A tryptophan near the end of a helix is the most distinctive residue of this site, which continues across a phenylalanine, an isoleucine and several tyrosines. The target is an Immunity protein 35 domain-containing protein from Chitinophagaceae, and the binder is a nanobody.

Target sequence: MLNFEQAKVIALSKLKEIENEAKIRLAFFENDTLSFDYGWVFFYQSEEFVKTGDTQNMIGGNAPILIDKYDGNIYLTGTRKDIKEYVKIYSEFKKTWLS

Starting nanobody: QVQLVESGGGLVQAGGSLRLSCTASGRTSSYDQMAWFRQAPGKERDRVSAIQLELSFIWYHDSVKGRFTISRDNAKNTVYLQMNSLKPEDTAVYYCAAAEDYISKEFSDDDYWGQGTQVTVSS

Predicted structure:
């Protein structure tokens, strides 16, 4: 089972992949990380927005990164729904297939 | 309301690969997950892999992790099971299943099931 620091390392590696594909520097909102029964959700935006708050630097399609603490799997969630709904969908899927 | 058709089964030597397909037709917007099961002669049906269709949340049984990969093509309403490094113990009839609108804790005979496709792995 991962601890938070291990999960953050995995999430940072994933963020770097997204950064390289998009050609936009990205950063986590470190104070906003959501913890739940099966792991963590990391929220990100352009690095410039995270540093400055200047809305001209906001990007779309920045689906939060979900890391499962038990198996280390990485999922991009989405931006169409409240994050709590994505966490619920994930949690019910895990309960269905783990129990 | 939904019909599922599996294909891609066959005979293969141990260490070989096969890709199974499960194509859905009918009211394909009425379910939110698909799964692969398998049943060997004289045994109960085993869970193999599952995918949640909106966000591609994926599960694998421990016996197939690292060897099998589930994926989908939304344009074709098709889910795939790529099976690599096949072993004789993978020999079974493989079934796909879909759950309607609501994530069930278990698939049941009331969910949608395909007819099955035979996979035989010779030593």
């Amino acid at each position: 089972m991962l601890n938070f620091e291990q999960a953050k390392v995995i999430a940072l590696s994933k963020l770097k992949e997204i950064e390289n594909e998009a050609k936009i520097r990205l950063a986590f909102f470190e104070n906003d990380t959501l913890s739940f029964d099966y792991g963590w959700v990391f929220f990100y935006q352009s690095e410039e927005f995270v540093k400055t708050g200047d809305t001209q630097n906001m990007i779309g399609g920045n689906a939060p990164i979900l890391i499962d603490k038990y198996d280390g799997n990485i999922y991009l969630t989405g931006t169409r729904k409240d994050i709590k709904e994505y966490v619920k969908i994930y949690s019910e899927f895990k309960k269905t297939w783990l129990s | 309301q939904v019909q599922l058709v599996e294909s891609g089964g066959g005979l293969v030597q141990a260490g070989g690969s096969l890709r199974l397909s499960c194509t859905a037709s009918g009211r394909t917007s009425s379910y939110d997950q698909m799964a692969w099961f398998r049943q060997a002669p004289g045994k109960e049906r085993d869970r193999v892999s599952a995918i949640q269709l909106e966000l591609s949340f994926i599960w694998y049984h421990d016996s197939v992790k690292g060897r099998f990969t589930i994926s989908r093509d939304n344009a074709k309403n098709t889910v795939y099971l790529q099976m690599n490094s096949l072993k004789p113990e993978d020999t079974a009839v493989y079934y796909c299943a879909a759950a309607e609108d609501y994530i069930s804790k278990e698939f049941s005979d009331d969910d949608y099931w395909g007819q099955g496709t035979q996979v035989t792995v010779s030593s």

The structures are computed, and each change in binding is a prediction model's judgment of the interface, not a measurement. Numbering is sequential along each chain, with no antibody scheme. All substitutions are in the binder, and every residue named from 75 to 98 is the target's.

At the start, that tryptophan, Trp97, meets the framework and all three binding loops, while CDR2 lies across Tyr75, Tyr86, Ile89, Tyr90 and Phe93. Each variant is made from the best design so far, the baseline, and compared with it.

## Position 57

What happens if we change phenylalanine 57 to proline in CDR2? Predicted affinity rises sharply, and this becomes the baseline. Proline keeps the contacts with Tyr75, Tyr90 and Phe93 but gives up Ile89. Elsewhere, binder Trp59 gains Leu98, while some polar links disappear, including binder Glu54's salt bridge to Lys81. Proline restricts the backbone, so a better-shaped loop may outweigh those losses.

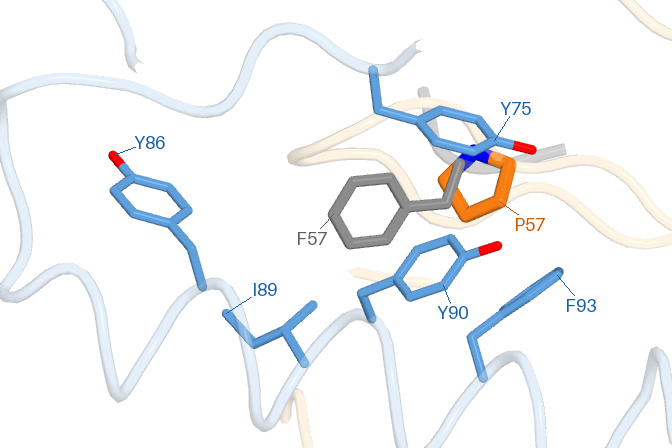
Phenylalanine 57 to proline beside Tyr75, Tyr90 and Phe93, with the old side chain gray, the new one orange and target residues blue. Only one of the repeated predictions is pictured each time, with dashes for its possible hydrogen bonds; some don't hold up in repeat predictions, and the text doesn't count them.

## Positions 56 and 104

How about serine 56 to threonine with serine 104 to aspartate? The variant scores far below the baseline. Ser56 only grazes Tyr75, and Ser104, in CDR3, grazes Glu92 and Thr96. The variant has no reliable placement, so repulsion between aspartate and Glu92 is only a possibility.

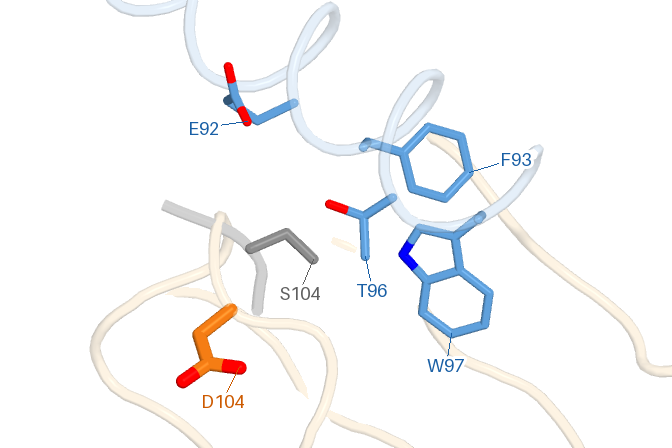
Serine 104 to aspartate near target Glu92 and Thr96.

## Positions 33 and 102

What do you expect from glutamine 33 to valine and tyrosine 102 to histidine? Predicted affinity is higher, and both carry forward. In CDR1, valine retains glutamine's contact with Phe93 but cannot make its hydrogen bond to Trp97. Histidine loses tyrosine's contact with Ile89, while binder Glu54 settles against Lys81. These contacts do not readily explain the gain.

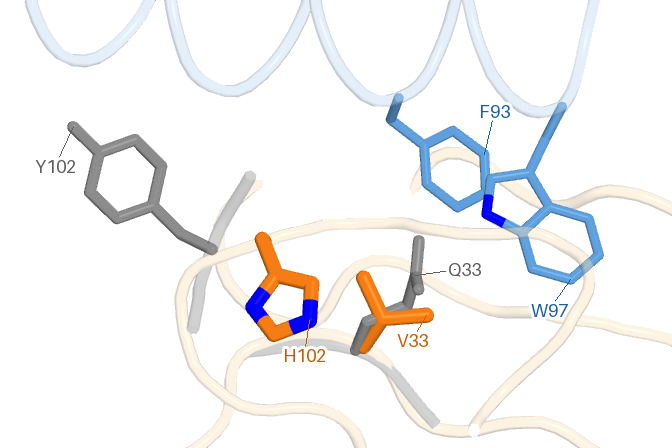
Glutamine 33 to valine and tyrosine 102 to histidine with target Phe93 and Trp97, the old binder overlaid on the new pose.

## Positions 51 and 58

Where do isoleucine 51 to methionine and isoleucine 58 to leucine take us? Predicted affinity falls steeply. Before and after, both CDR2 positions merely brush Phe93, and 58 also brushes Leu98. Binder Asp101 now lies near Glu92, another negative charge, so the cost may be indirect.

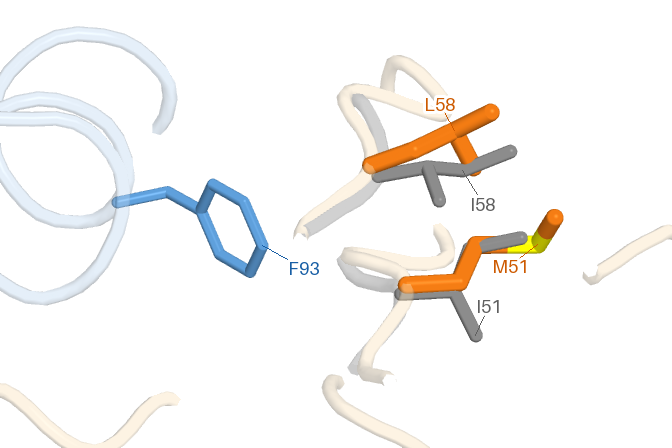
Isoleucine 51 to methionine and isoleucine 58 to leucine near target Phe93.

## Positions 59 and 105

And tryptophan 59 to leucine with lysine 105 to isoleucine? This pair scores far below the baseline. Trp59 rests on Trp97 and Leu98 and hydrogen-bonds to the Trp97 backbone, while Lys105 lies against Thr96 and Trp97. The new arrangement is uncertain, but leucine lacks both the broad ring and its hydrogen-bond donor, a plausible cost.

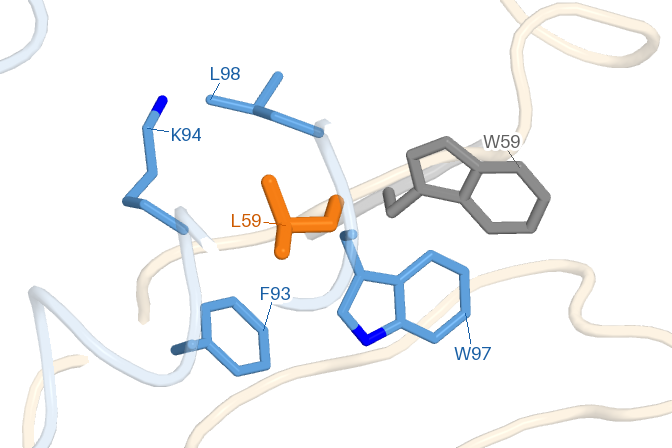
Tryptophan 59 to leucine beside target Trp97 and Leu98.

## Position 55

What does leucine 55 to phenylalanine do among the target's tyrosines? Predicted affinity is much lower. The ring keeps leucine's contacts with Thr77, Tyr86 and Tyr90 and adds Tyr75, Leu76 and Ile89. Wider contact does not explain a loss, though a rigid ring may fit this patch awkwardly.

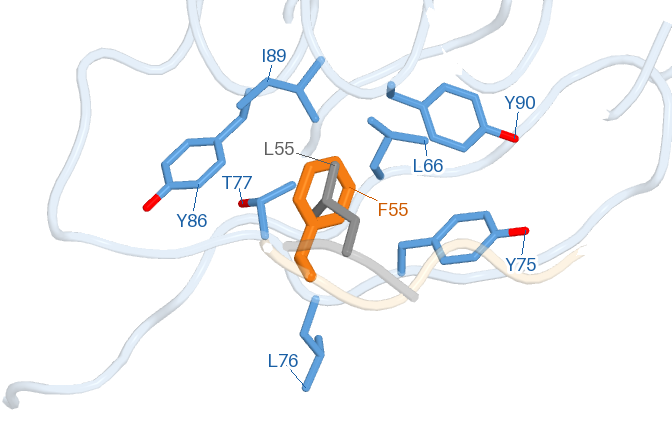
Leucine 55 to phenylalanine among target Tyr75, Tyr86, Ile89 and Tyr90.

## Positions 51 and 54

How does isoleucine 51 to phenylalanine fare alongside glutamate 54 to glutamine? Predicted affinity falls a long way, leaving no dependable pose. Ile51 hardly meets Phe93, but Glu54 in this baseline pairs with Arg80 and touches Lys81, Tyr86 and Ile89. Losing its charge could hurt, as could extra bulk at 51.

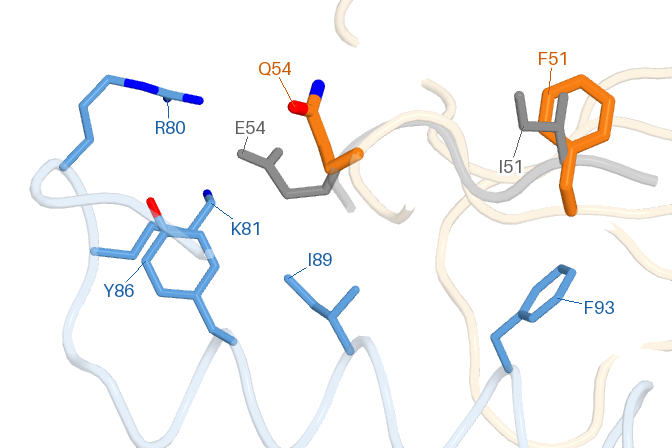
Isoleucine 51 to phenylalanine and glutamate 54 to glutamine, overlaid on the earlier pose with target Arg80, Lys81 and Phe93.

## Positions 32, 55 and 56

What if we combine aspartate 32 to tyrosine, leucine 55 to isoleucine and serine 56 to glycine? The variant scores above the baseline and replaces it. Tyrosine reaches Ile89, where aspartate had no steady partner. Isoleucine trades Thr77 for Tyr75 and Ile89, keeping Tyr86 and Tyr90, and position 56 still skims Tyr75. Binder Glu54 leaves Ile89 but forms a salt bridge with Lys81, and the backbone of binder Ile103 hydrogen-bonds to Trp97. Better nonpolar fit may help, though no single substitution can take the credit.

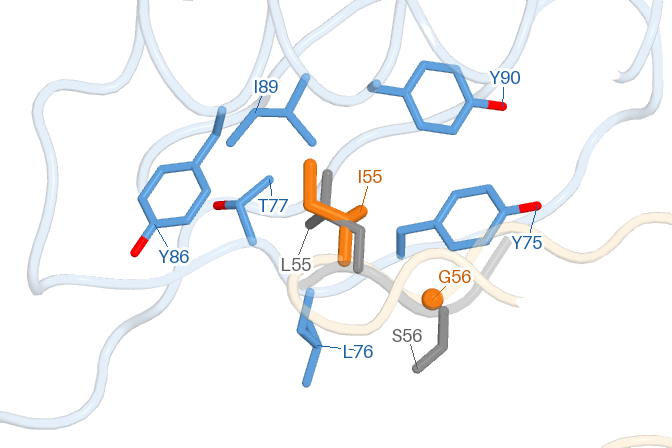
Leucine 55 to isoleucine and serine 56 to glycine beside target Tyr75, Tyr86, Ile89 and Tyr90.

## Positions 55, 58 and 107

What comes of isoleucine 55 to tryptophan, isoleucine 58 to glycine and phenylalanine 107 to leucine? Predicted affinity is far lower, and the binder cannot be placed with confidence. Tryptophan may crowd the tyrosines around Ile55, glycine may loosen CDR2, and leucine removes a ring that lay against Trp97.

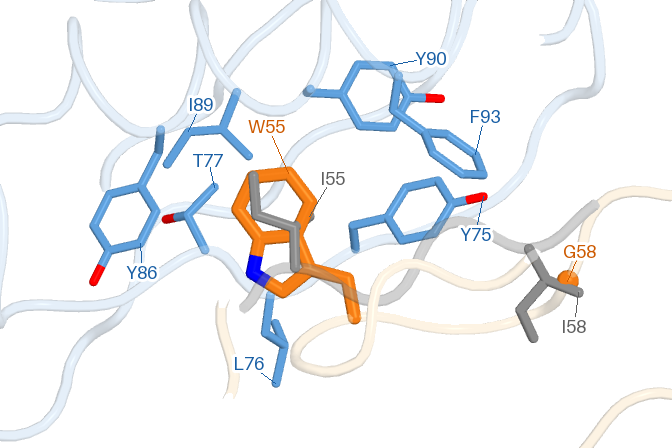
Isoleucine 55 to tryptophan and isoleucine 58 to glycine near target Tyr75, Tyr90 and Phe93.

## Position 57 again

Which way does proline 57 to serine move us? Predicted affinity falls sharply. Serine holds Phe93 but loses Tyr75 and Tyr90. Nearby, binder Ile55 leaves Ile89 and the salt bridge to Lys81 breaks, suggesting that proline both supplies nonpolar surface and positions its neighbors.

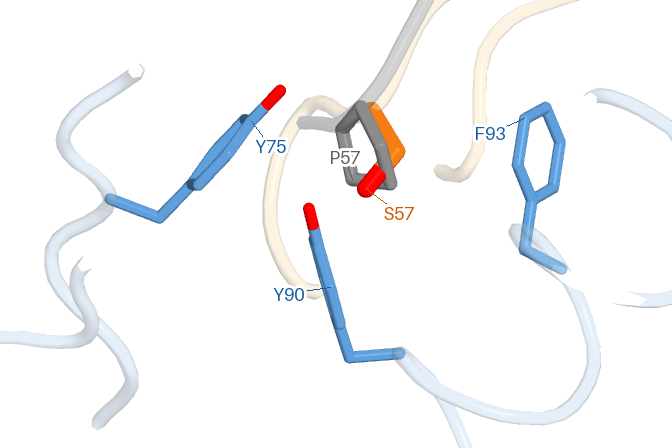
Proline 57 to serine beside target Tyr75, Tyr90 and Phe93.

## Position 55 again

And isoleucine 55 to threonine? It scores far below the baseline. Threonine keeps Tyr86 and Tyr90 and gains Thr77, but Tyr75, Ile89 and the neighboring salt bridge to Lys81 are lost. A smaller, polar side chain probably covers this hydrophobic patch poorly.

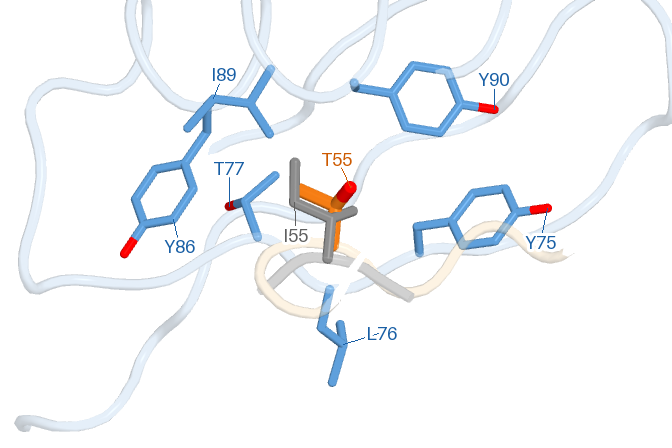
Isoleucine 55 to threonine among target Tyr75, Thr77, Tyr86 and Ile89.

## Back to 32, 55 and 56

What would you predict for tyrosine 32 to lysine, isoleucine 55 to valine and glycine 56 to serine? Predicted affinity is much lower. Lysine abandons Ile89 and brings positive charge near Lys81, while the shorter valine loses Tyr86 and Ile89. Serine, like glycine, scarcely reaches Tyr75. Repulsion and thinner packing may both contribute.

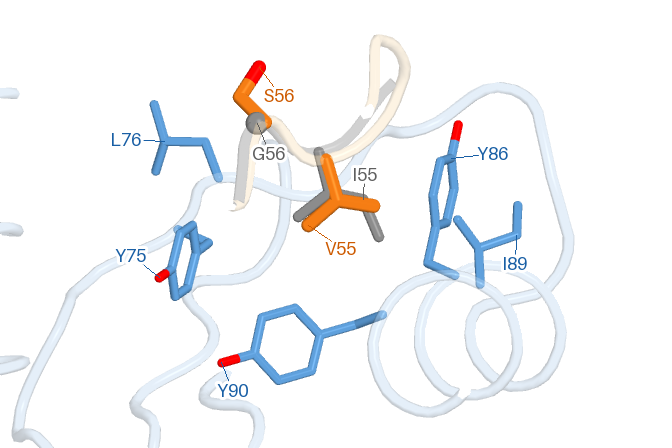
Isoleucine 55 to valine and glycine 56 to serine near target Tyr75, Tyr86 and Ile89.

## Position 105

What does lysine 105 to alanine do in CDR3? Predicted affinity is about the same, and the baseline keeps lysine. Where lysine lies along Thr96 and Trp97, alanine touches Phe93 and Thr96 and hydrogen-bonds to Trp97 through its backbone. Other polar links are gained and lost, and the positive charge appears dispensable.

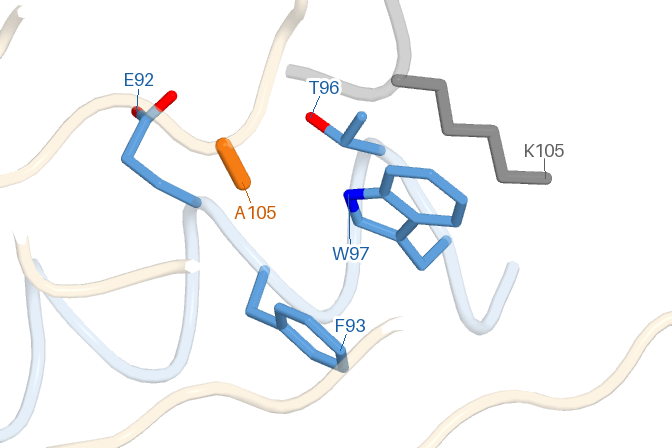
Lysine 105 to alanine near target Phe93, Thr96 and Trp97, the old binder overlaid on the new pose.

## Positions 57 and 105

How about proline 57 to valine with lysine 105 to arginine? Together they score far below the baseline. Valine meets the same aromatic residues as proline but lacks its backbone constraint. Arginine loses Trp97 and only brushes Thr96, and binder Ile103's hydrogen bond to Trp97 disappears. Either substitution could be responsible.

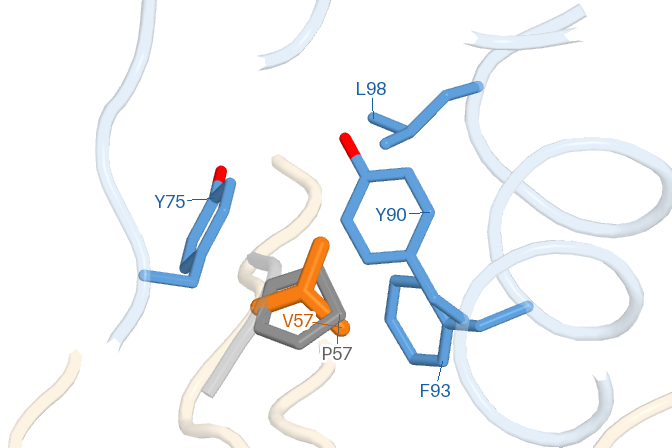
Proline 57 to valine beside target Tyr75, Tyr90 and Phe93.

## Positions 51 and 105

What if lysine 105 to arginine comes with isoleucine 51 to asparagine instead? Predicted affinity again falls steeply, with no trustworthy pose. Ile51 scarcely contacts Phe93, so a polar replacement may disturb the nanobody's own packing. Arginine may also upset lysine's contacts with Thr96 and Trp97.

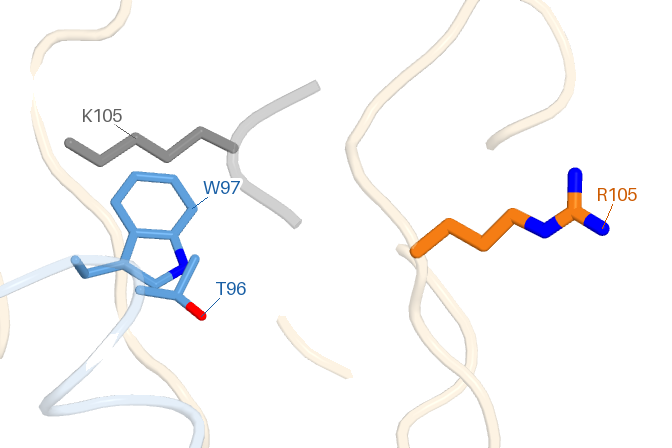
Lysine 105 to arginine, overlaid on the earlier pose beside target Thr96 and Trp97.

## Back to 56 and 104

Where do glycine 56 to proline and serine 104 to aspartate land? They score far below the baseline, and the pose is unresolved. Gly56 only skims Tyr75, as Ser104 does Thr96 and Trp97. Proline may strain CDR2, or aspartate may be costly to shield from water.

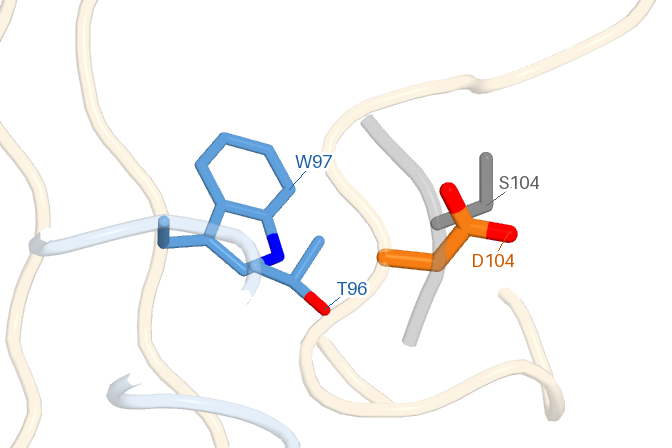
Serine 104 to aspartate, overlaid on the earlier pose near target Thr96 and Trp97.

## Positions 32 and 54

What follows from tyrosine 32 to phenylalanine and glutamate 54 to arginine? Predicted affinity is far lower. The binder shifts, phenylalanine loses Ile89, and arginine, unable to pair with Lys81, only grazes Thr77, Gly78 and Tyr86. Reversing a charge beside Arg80 and Lys81 is a likely cause, though it is not tested alone.

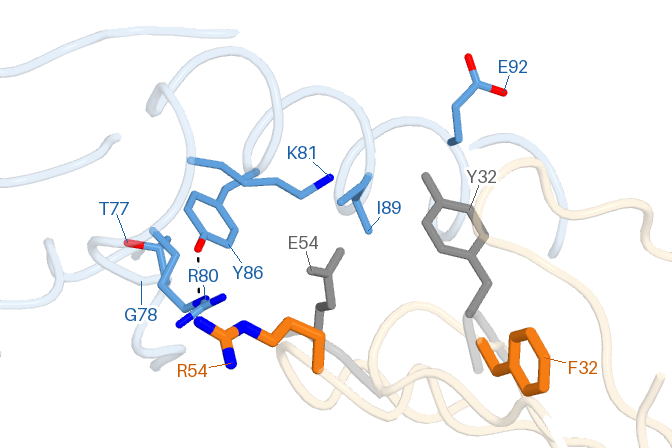
Tyrosine 32 to phenylalanine and glutamate 54 to arginine near target Arg80, Lys81 and Ile89.

## What the target wants

The best design comes from the variant that introduces Tyr32, Ile55 and Gly56, and it also carries Val33, Pro57 and His102. Its predicted affinity is far higher than the starting nanobody's, and its interface is modelled with confidence.

Best design: QVQLVESGGGLVQAGGSLRLSCTASGRTSSYYVMAWFRQAPGKERDRVSAIQLEIGPIWYHDSVKGRFTISRDNAKNTVYLQMNSLKPEDTAVYYCAAAEDHISKEFSDDDYWGQGTQVTVSS

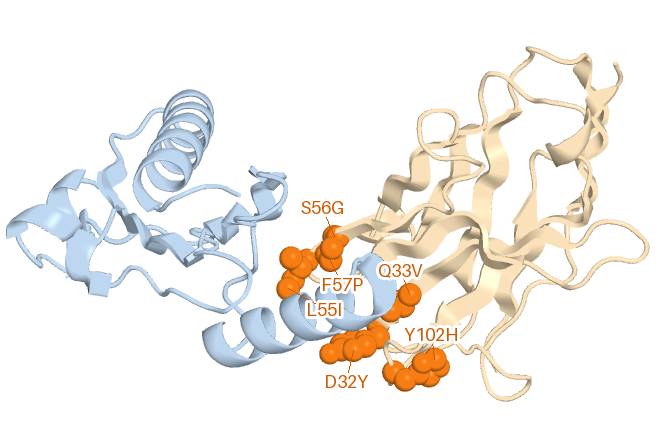
The whole final complex, with the target pale blue, the binder pale orange and side chains that differ from the start as orange spheres.

Against the target's tyrosines, the predictions favor compact nonpolar side chains: proline at 57 and a medium aliphatic residue such as isoleucine at 55. Single substitutions support both positions. With less direct evidence, they favor glutamate at 54 facing Lys81, tyrosine at 32 on Ile89, and Val33 and Gln52 on Phe93.

Around Trp97, the favored design keeps the aromatic Trp59 and Phe107, packing from Arg47 and Ala50, and a backbone hydrogen bond from Ile103. Position 105 accepts lysine or alanine.

The predictions disfavor aromatic or small polar residues at 55 and 57. From combined substitutions only, they also caution against positive charge at 32 or 54, aspartate at 104, arginine at 105, and replacing the isoleucines at 51 and 58.